# Swapping residues in a minibinder against a YDG domain-containing protein

The target is a YDG domain-containing protein from Pseudomonadota.

Target sequence: MSGYTLSGADAGNYVVTQPTGLSATINKANLTVSDIAALDKTYDATTAASLTGNAAVAALGSDNVSVAGTGVGSFASKDAGAGKAVTVTGYTLSGADAGNYVVLQPTGLSATINKVNLAVSGIAALDKTYDATT

Starting binder: SWYEALRLARKMKRAFEKGDKKEIERLKRKIERFIERNPHLVEINNILKSFPRYVKGGKKRKVEIVLKALKDLEPQ

All structures and outcomes here are computed predictions about the binding interface, not measurements.

## Round 1: p.Ile65Asn

Q: Does p.Ile65Asn improve predicted binding over the starting binder, our parent sequence?

A: No, predicted binding declines. Ile65, on the binder's helix 4, rests against target Asp35 and Thr52. With asparagine, the complex cannot be modelled reliably, perhaps because a polar amide replaces a well-fitting nonpolar side chain. The parent sequence stays.

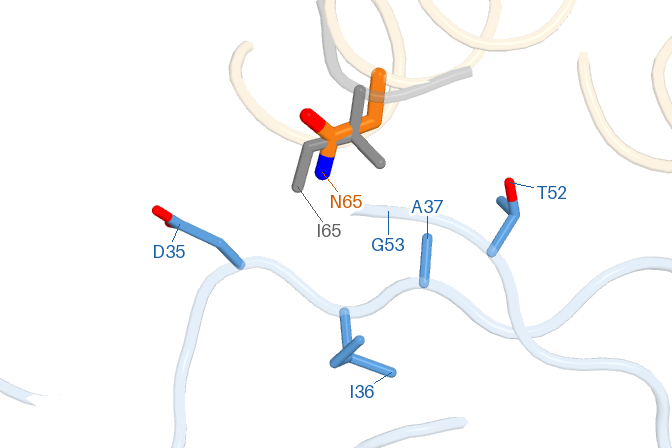
The p.Ile65Asn variant overlaid on the parent's pose near target Asp35 and Thr52, with the old side chain gray, the new one orange and target residues blue. Throughout, dashed lines are the polar contacts of just the one model drawn; the text counts only contacts that most of the models share.

## Round 2: p.Tyr54Phe and p.Ala69Thr

Q: Are p.Tyr54Phe and p.Ala69Thr together predicted to be beneficial, detrimental or neutral?

A: Detrimental, so both are dropped. Tyr54, on the binder's helix 3, touches target Ala37 and hydrogen-bonds to the Ala38 backbone, while binder Ala69 meets target Thr52. The variant's placement is uncertain. Either the missing tyrosine hydroxyl or threonine's added bulk could be responsible.

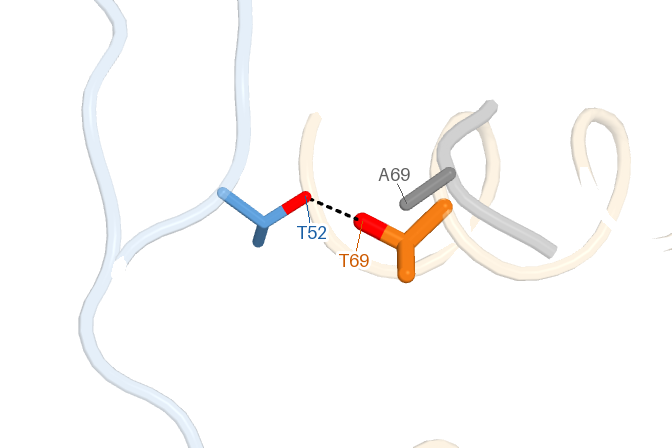
The p.Ala69Thr swap beside target Thr52.

## Round 3: p.Lys49His, p.Arg53Lys and p.Tyr54Thr

Q: What's the binding verdict on p.Lys49His with p.Arg53Lys and p.Tyr54Thr?

A: Unfavorable: predicted binding weakens. Binder Lys49 hydrogen-bonds to target Thr42. Binder Arg53 forms a salt bridge with target Asp40, hydrogen-bonds to the Ala38 and Ser110 backbones, and touches Ala111. Shortening both along with Tyr54 may put these partners out of reach, but no dependable complex emerges to show it. None is kept.

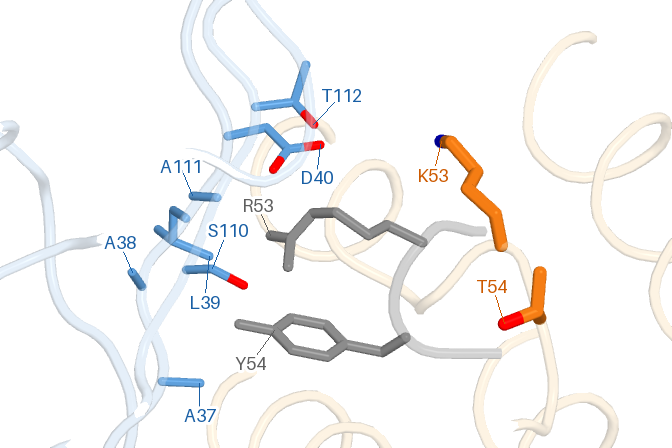
The p.Arg53Lys and p.Tyr54Thr swaps near target Ala38, Asp40 and Ser110.

## Round 4: p.Lys49Arg

Q: In which direction, if any, does p.Lys49Arg move predicted binding?

A: Upward: modelled binding improves. This helix 3 position trades lysine's hydrogen bond to target Thr42 for glancing contacts with Asp40 and Asn114. Arginine keeps the positive charge and reaches farther, though such light contacts hardly explain the gain. The swap joins the parent sequence.

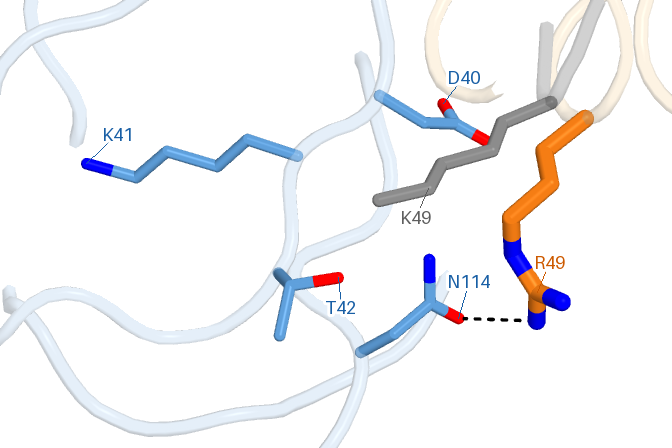
The p.Lys49Arg swap near target Asp40, Thr42 and Asn114.

## Round 5: p.Tyr54Lys

Q: Does p.Tyr54Lys disrupt the binder's association with the target?

A: Yes, predicted association is severely disrupted. The parent's tyrosine hydrogen-bonds to the backbone of target Ala38, whereas the lysine variant has no trustworthy placement. Lysine can donate hydrogen bonds too, so the rigid ring that positions the hydroxyl probably matters. Tyr54 stays.

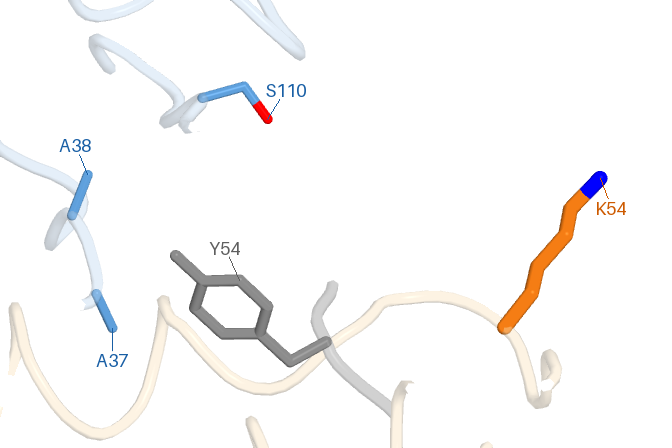
The p.Tyr54Lys variant overlaid on the parent's pose near target Ala37 and Ala38.

## Round 6: p.Phe51Leu and p.Lys62Asp

Q: How does a variant with p.Phe51Leu and p.Lys62Asp bind compared with the parent sequence?

A: It is predicted to bind more tightly, and both swaps carry forward. Binder position 51 makes no lasting target contact either way. On helix 4, Asp62 gives up lysine's contact with target Ala37 and its hydrogen bond to the Ile36 backbone. Meanwhile, binder Arg61 settles against target Asp35, its salt-bridge partner. That may outweigh the loss, but neither swap can be credited alone.

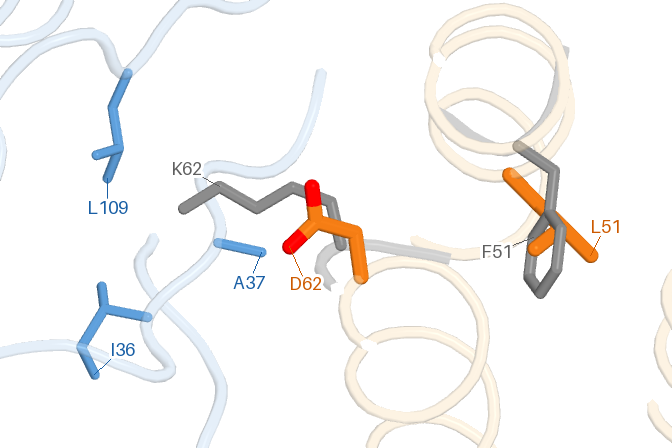
The p.Lys62Asp and p.Phe51Leu swaps with target Ile36, Ala37 and Leu109.

## Round 7: p.Arg53Phe

Q: Does p.Arg53Phe improve predicted binding over the parent sequence?

A: No, predicted binding falls sharply, and the swap is discarded. Arginine's charged tip links target Asp40 with the Ala38 and Ser110 backbones. Phenylalanine can supply neither the salt bridge nor those hydrogen bonds, which likely explains why no convincing complex is found.

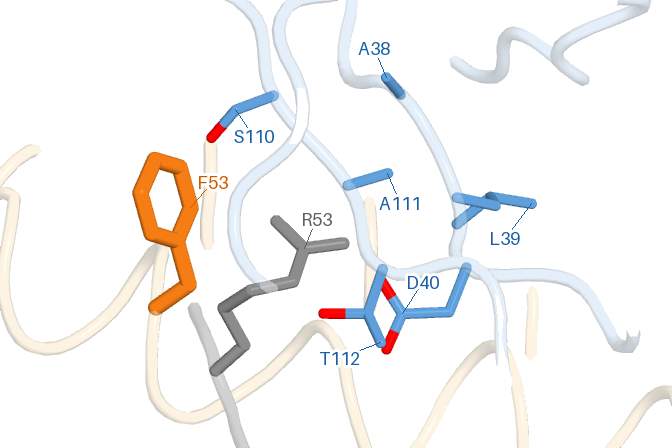
The p.Arg53Phe swap near target Ala38, Asp40 and Ser110.

## Round 8: p.Asn46Asp, p.Ile47Glu and p.Arg61Lys

Q: Which label fits p.Asn46Asp with p.Ile47Glu and p.Arg61Lys: beneficial, detrimental or neutral?

A: Detrimental in the prediction, so the parent sequence stands. On helix 3, Asn46 lies against target Asp40 and Lys41, while Asp46 only grazes Leu39, possibly repelled by Asp40. Binder Glu47 retains contact with target Leu39 and adds a hydrogen bond to Thr52. Binder Lys61 keeps the salt bridge to target Asp35 but loses the close packing.

Elsewhere, binder Ile65 gains target Ile36 and Ala37, while binder Arg49 and Ala69 lose target Asp40 and Thr52, respectively. No single swap can be blamed.

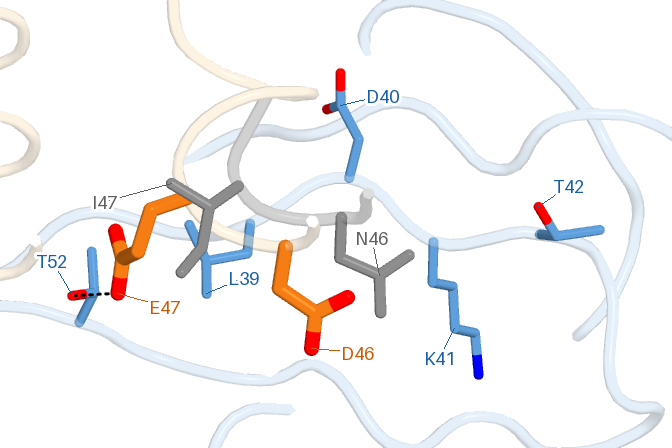
The p.Asn46Asp and p.Ile47Glu swaps near target Leu39, Asp40 and Thr52.

## Round 9: p.Arg61Phe

Q: What's the binding verdict on p.Arg61Phe?

A: Unfavorable: predicted binding is much weaker. Arg61, on helix 4, both leans on target Asp35 and pairs with its charge. The phenylalanine variant cannot be placed with assurance, plausibly because a neutral ring is a poor partner for a carboxylate. Arg61 remains.

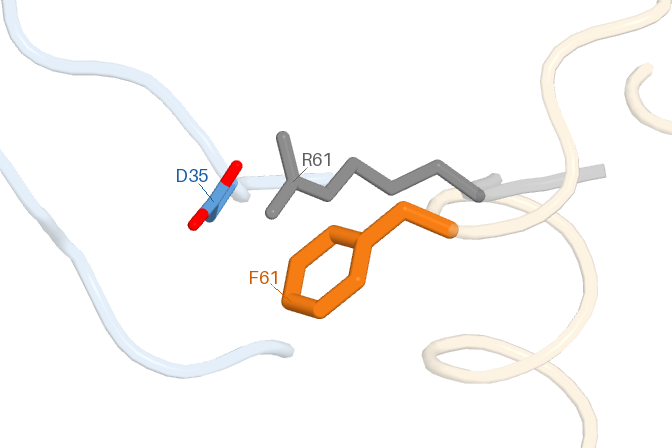
The p.Arg61Phe swap beside target Asp35.

## Round 10: p.Ile65Met

Q: Which way, if at all, does p.Ile65Met shift predicted binding?

A: Steeply downward, so it is set aside. Isoleucine touches target Asp35 and Thr52. Methionine spreads across Asp35, Ile36, Ala37 and Gly53, with a backbone hydrogen bond to Thr52. However, binder Ile47 loses target Leu39, and binder Arg49 loses target Asp40. The longer side chain may gain locally while unseating helix 3.

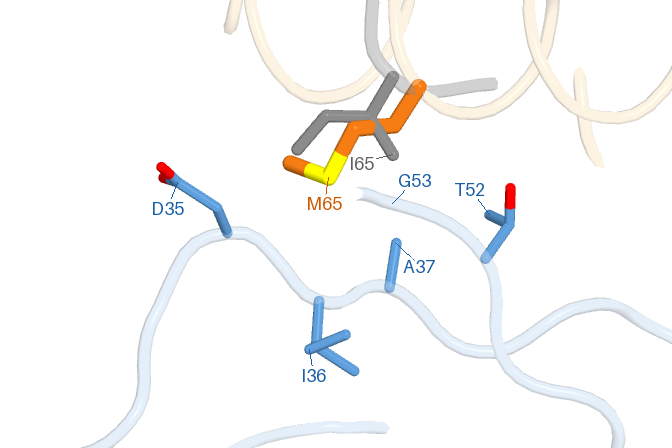
The p.Ile65Met swap near target Asp35, Ile36, Ala37, Thr52 and Gly53.

## Round 11: p.Trp2Phe, p.Arg14Lys and p.Lys68Gln

Q: Do p.Trp2Phe, p.Arg14Lys and p.Lys68Gln disrupt association with the target?

A: No, predicted association is promoted, and all three enter the parent sequence. Positions 2 and 14, on the binder's helix 1, have no consistent target contact before or after. On helix 4, Lys68 brushes target Asn54, and glutamine loses even that. The contacts don't explain this gain.

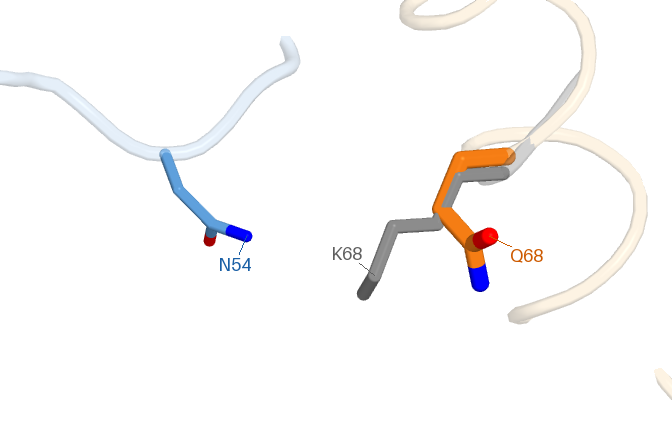
The p.Lys68Gln swap near target Asn54.

## Round 12: p.Ile65Val and p.Val66Gln

Q: How does a variant with p.Ile65Val and p.Val66Gln bind relative to the parent sequence?

A: It is expected to bind far more weakly, and neither swap survives. On helix 4, Ile65 meets target Asp35 and Thr52, and Val66 skims target Ala37. The variant's position is unresolved. Valine may underfill the first site, or polar glutamine may suit the second poorly.

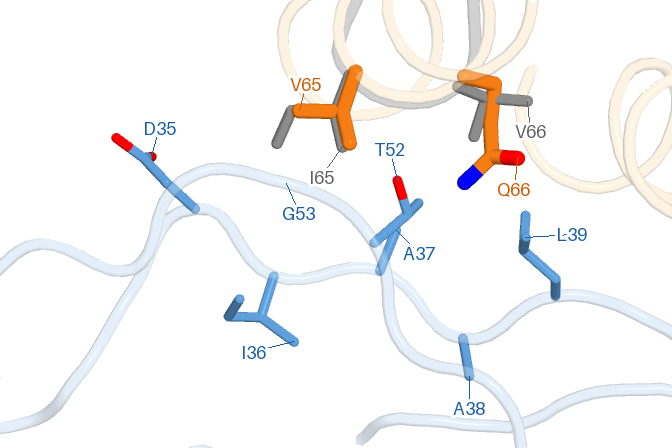
The p.Ile65Val and p.Val66Gln variant overlaid on the parent's pose near target Asp35, Ala37 and Thr52.

## Round 13: p.Pro52Val

Q: Does p.Pro52Val improve predicted binding over the parent sequence?

A: Yes, predicted binding improves greatly, and the swap is kept. Neither residue holds a target contact, but proline lacks the backbone NH that helices use for hydrogen bonding, so valine may let helix 3 settle differently.

Binder Asn46 gains hydrogen bonds to target Thr42 and Asn114, and binder Val66 gains target Leu39. In exchange, binder Ile47 loosens from Leu39, and binder Arg49 loses a hydrogen bond to Thr42 present in this round's parent.

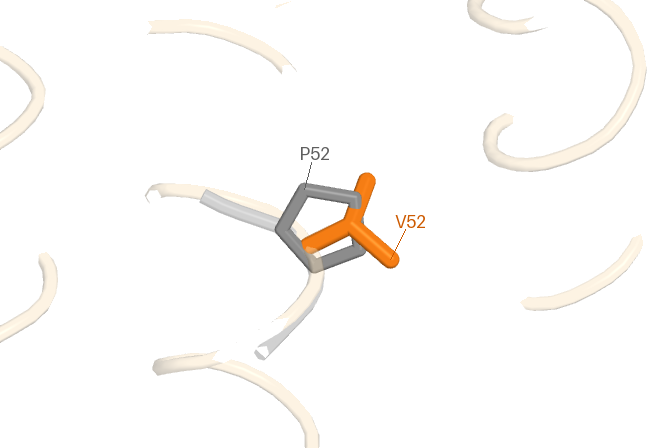
The p.Pro52Val swap, with no target residue close enough to draw.

## Round 14: p.Ser50Leu, p.Arg53Lys and p.Arg61Leu

Q: Is p.Ser50Leu with p.Arg53Lys and p.Arg61Leu predicted to be beneficial, detrimental or neutral?

A: Strongly detrimental, so the parent sequence is unchanged. Ser50, on helix 3, nestles against target Leu39 and hydrogen-bonds to the Asp40 backbone. Leucine there is bulkier and has no hydroxyl. Binder Lys53 has fewer hydrogen-bond donors than arginine, and Leu61 cannot form a salt bridge with target Asp35. No reliable complex is obtained, and any of these could contribute.

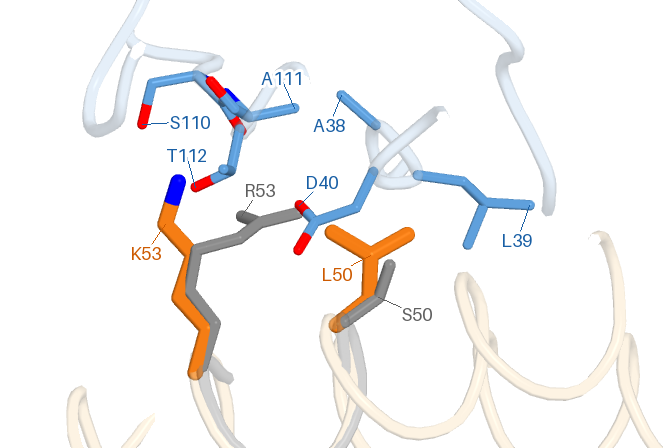
The p.Arg53Lys and p.Ser50Leu variant overlaid on the parent's pose near target Leu39, Asp40 and Ser110.

## Round 15: p.Tyr54Glu and p.Ala69Ser

Q: What's the binding verdict on p.Tyr54Glu with p.Ala69Ser?

A: Unfavorable: modelled binding is far weaker, and both are dropped. Binder Glu54 only skims target Ala37 and Ala38, losing tyrosine's hydrogen bond. Binder Ser69 keeps its contact with target Thr52 and adds a hydrogen bond to it.

Binder Arg49 gains target Asp40, but binder Asn46 loses its bond to target Asn114, and binder Arg61 no longer lies snugly against target Asp35. Given round 5, losing tyrosine is the likelier cause, though it isn't isolated here.

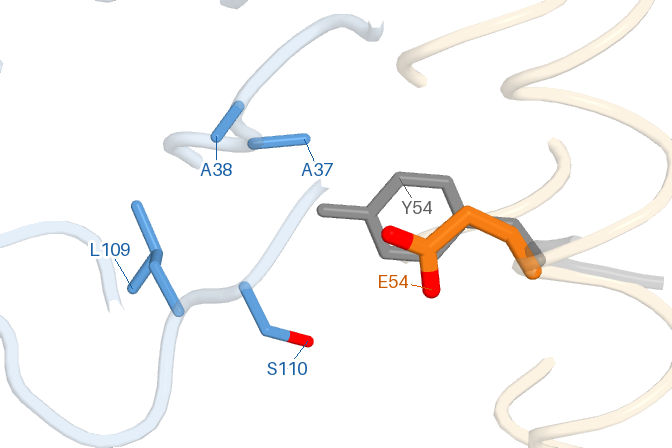
The p.Tyr54Glu swap near target Ala37 and Ala38.

## Round 16: p.Ile47Leu

Q: In which direction, if any, does p.Ile47Leu move predicted binding?

A: Downward: computed binding deteriorates, so Ile47 stays. Leucine turns a faint contact with target Leu39 into a firm one. Yet binder Asn46 loses its hydrogen bonds to target Thr42 and Asn114, and binder Arg49 loses Asn114. Closer packing here seems to come at the neighbors' expense.

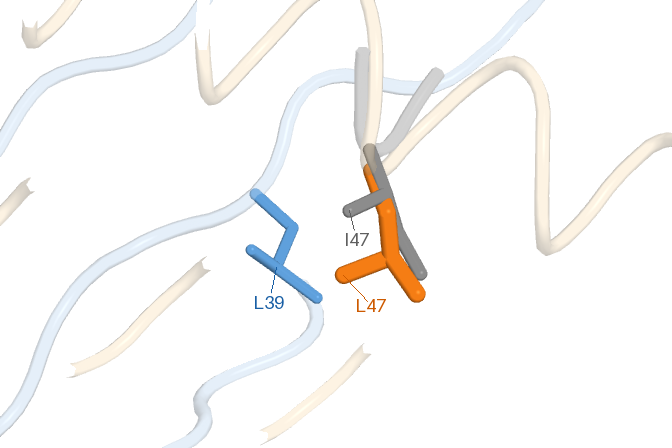
The p.Ile47Leu swap beside target Leu39.

## The resulting design

The best design comes from round 13 and carries p.Trp2Phe, p.Arg14Lys, p.Lys49Arg, p.Phe51Leu, p.Pro52Val, p.Lys62Asp and p.Lys68Gln. It is predicted to bind far better than the starting binder, with a confidently modelled interface.

Final binder: SFYEALRLARKMKKAFEKGDKKEIERLKRKIERFIERNPHLVEINNILRSLVRYVKGGKKRDVEIVLQALKDLEPQ

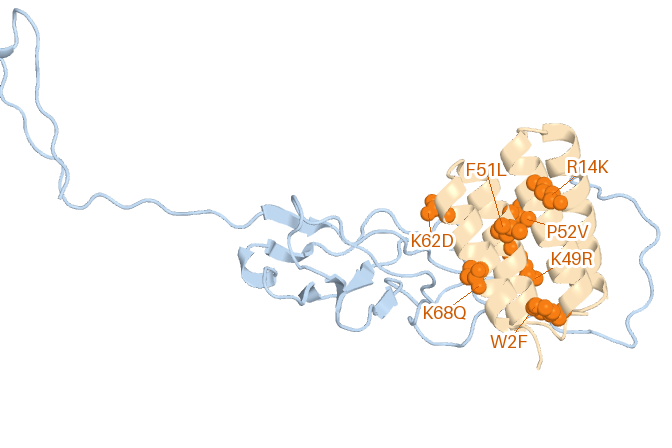
The final complex, with the target pale blue, the binder pale orange and side chains that differ from the start as orange spheres.

## What this target wants

The predictions favor a binder whose helices 3 and 4 meet the target's loops with well-placed polar groups. Binder Arg53 and Arg61 supply positive charges for target Asp40 and Asp35. Binder Ser50, Arg53 and Tyr54 hydrogen-bond to the target backbone, suggesting a small hydroxyl side chain at 50 and a hydroxyl-bearing ring at 54. Binder Asn46 offers a neutral amide to target Thr42 and Asn114, with binder Arg49 alongside.

For nonpolar packing, the models favor binder Ile65 against target Asp35 and Thr52, flanked by binder Val66 on target Leu39 and binder Ala69 on target Thr52. Behind the interface, they prefer valine to proline at binder position 52.

They disfavor phenylalanine at binder positions 53 and 61, lysine at 54, and asparagine or methionine at 65. They also caution against chasing local contacts: Met65 and Leu47 each touch the target more, yet lose contacts elsewhere and weaken predicted binding.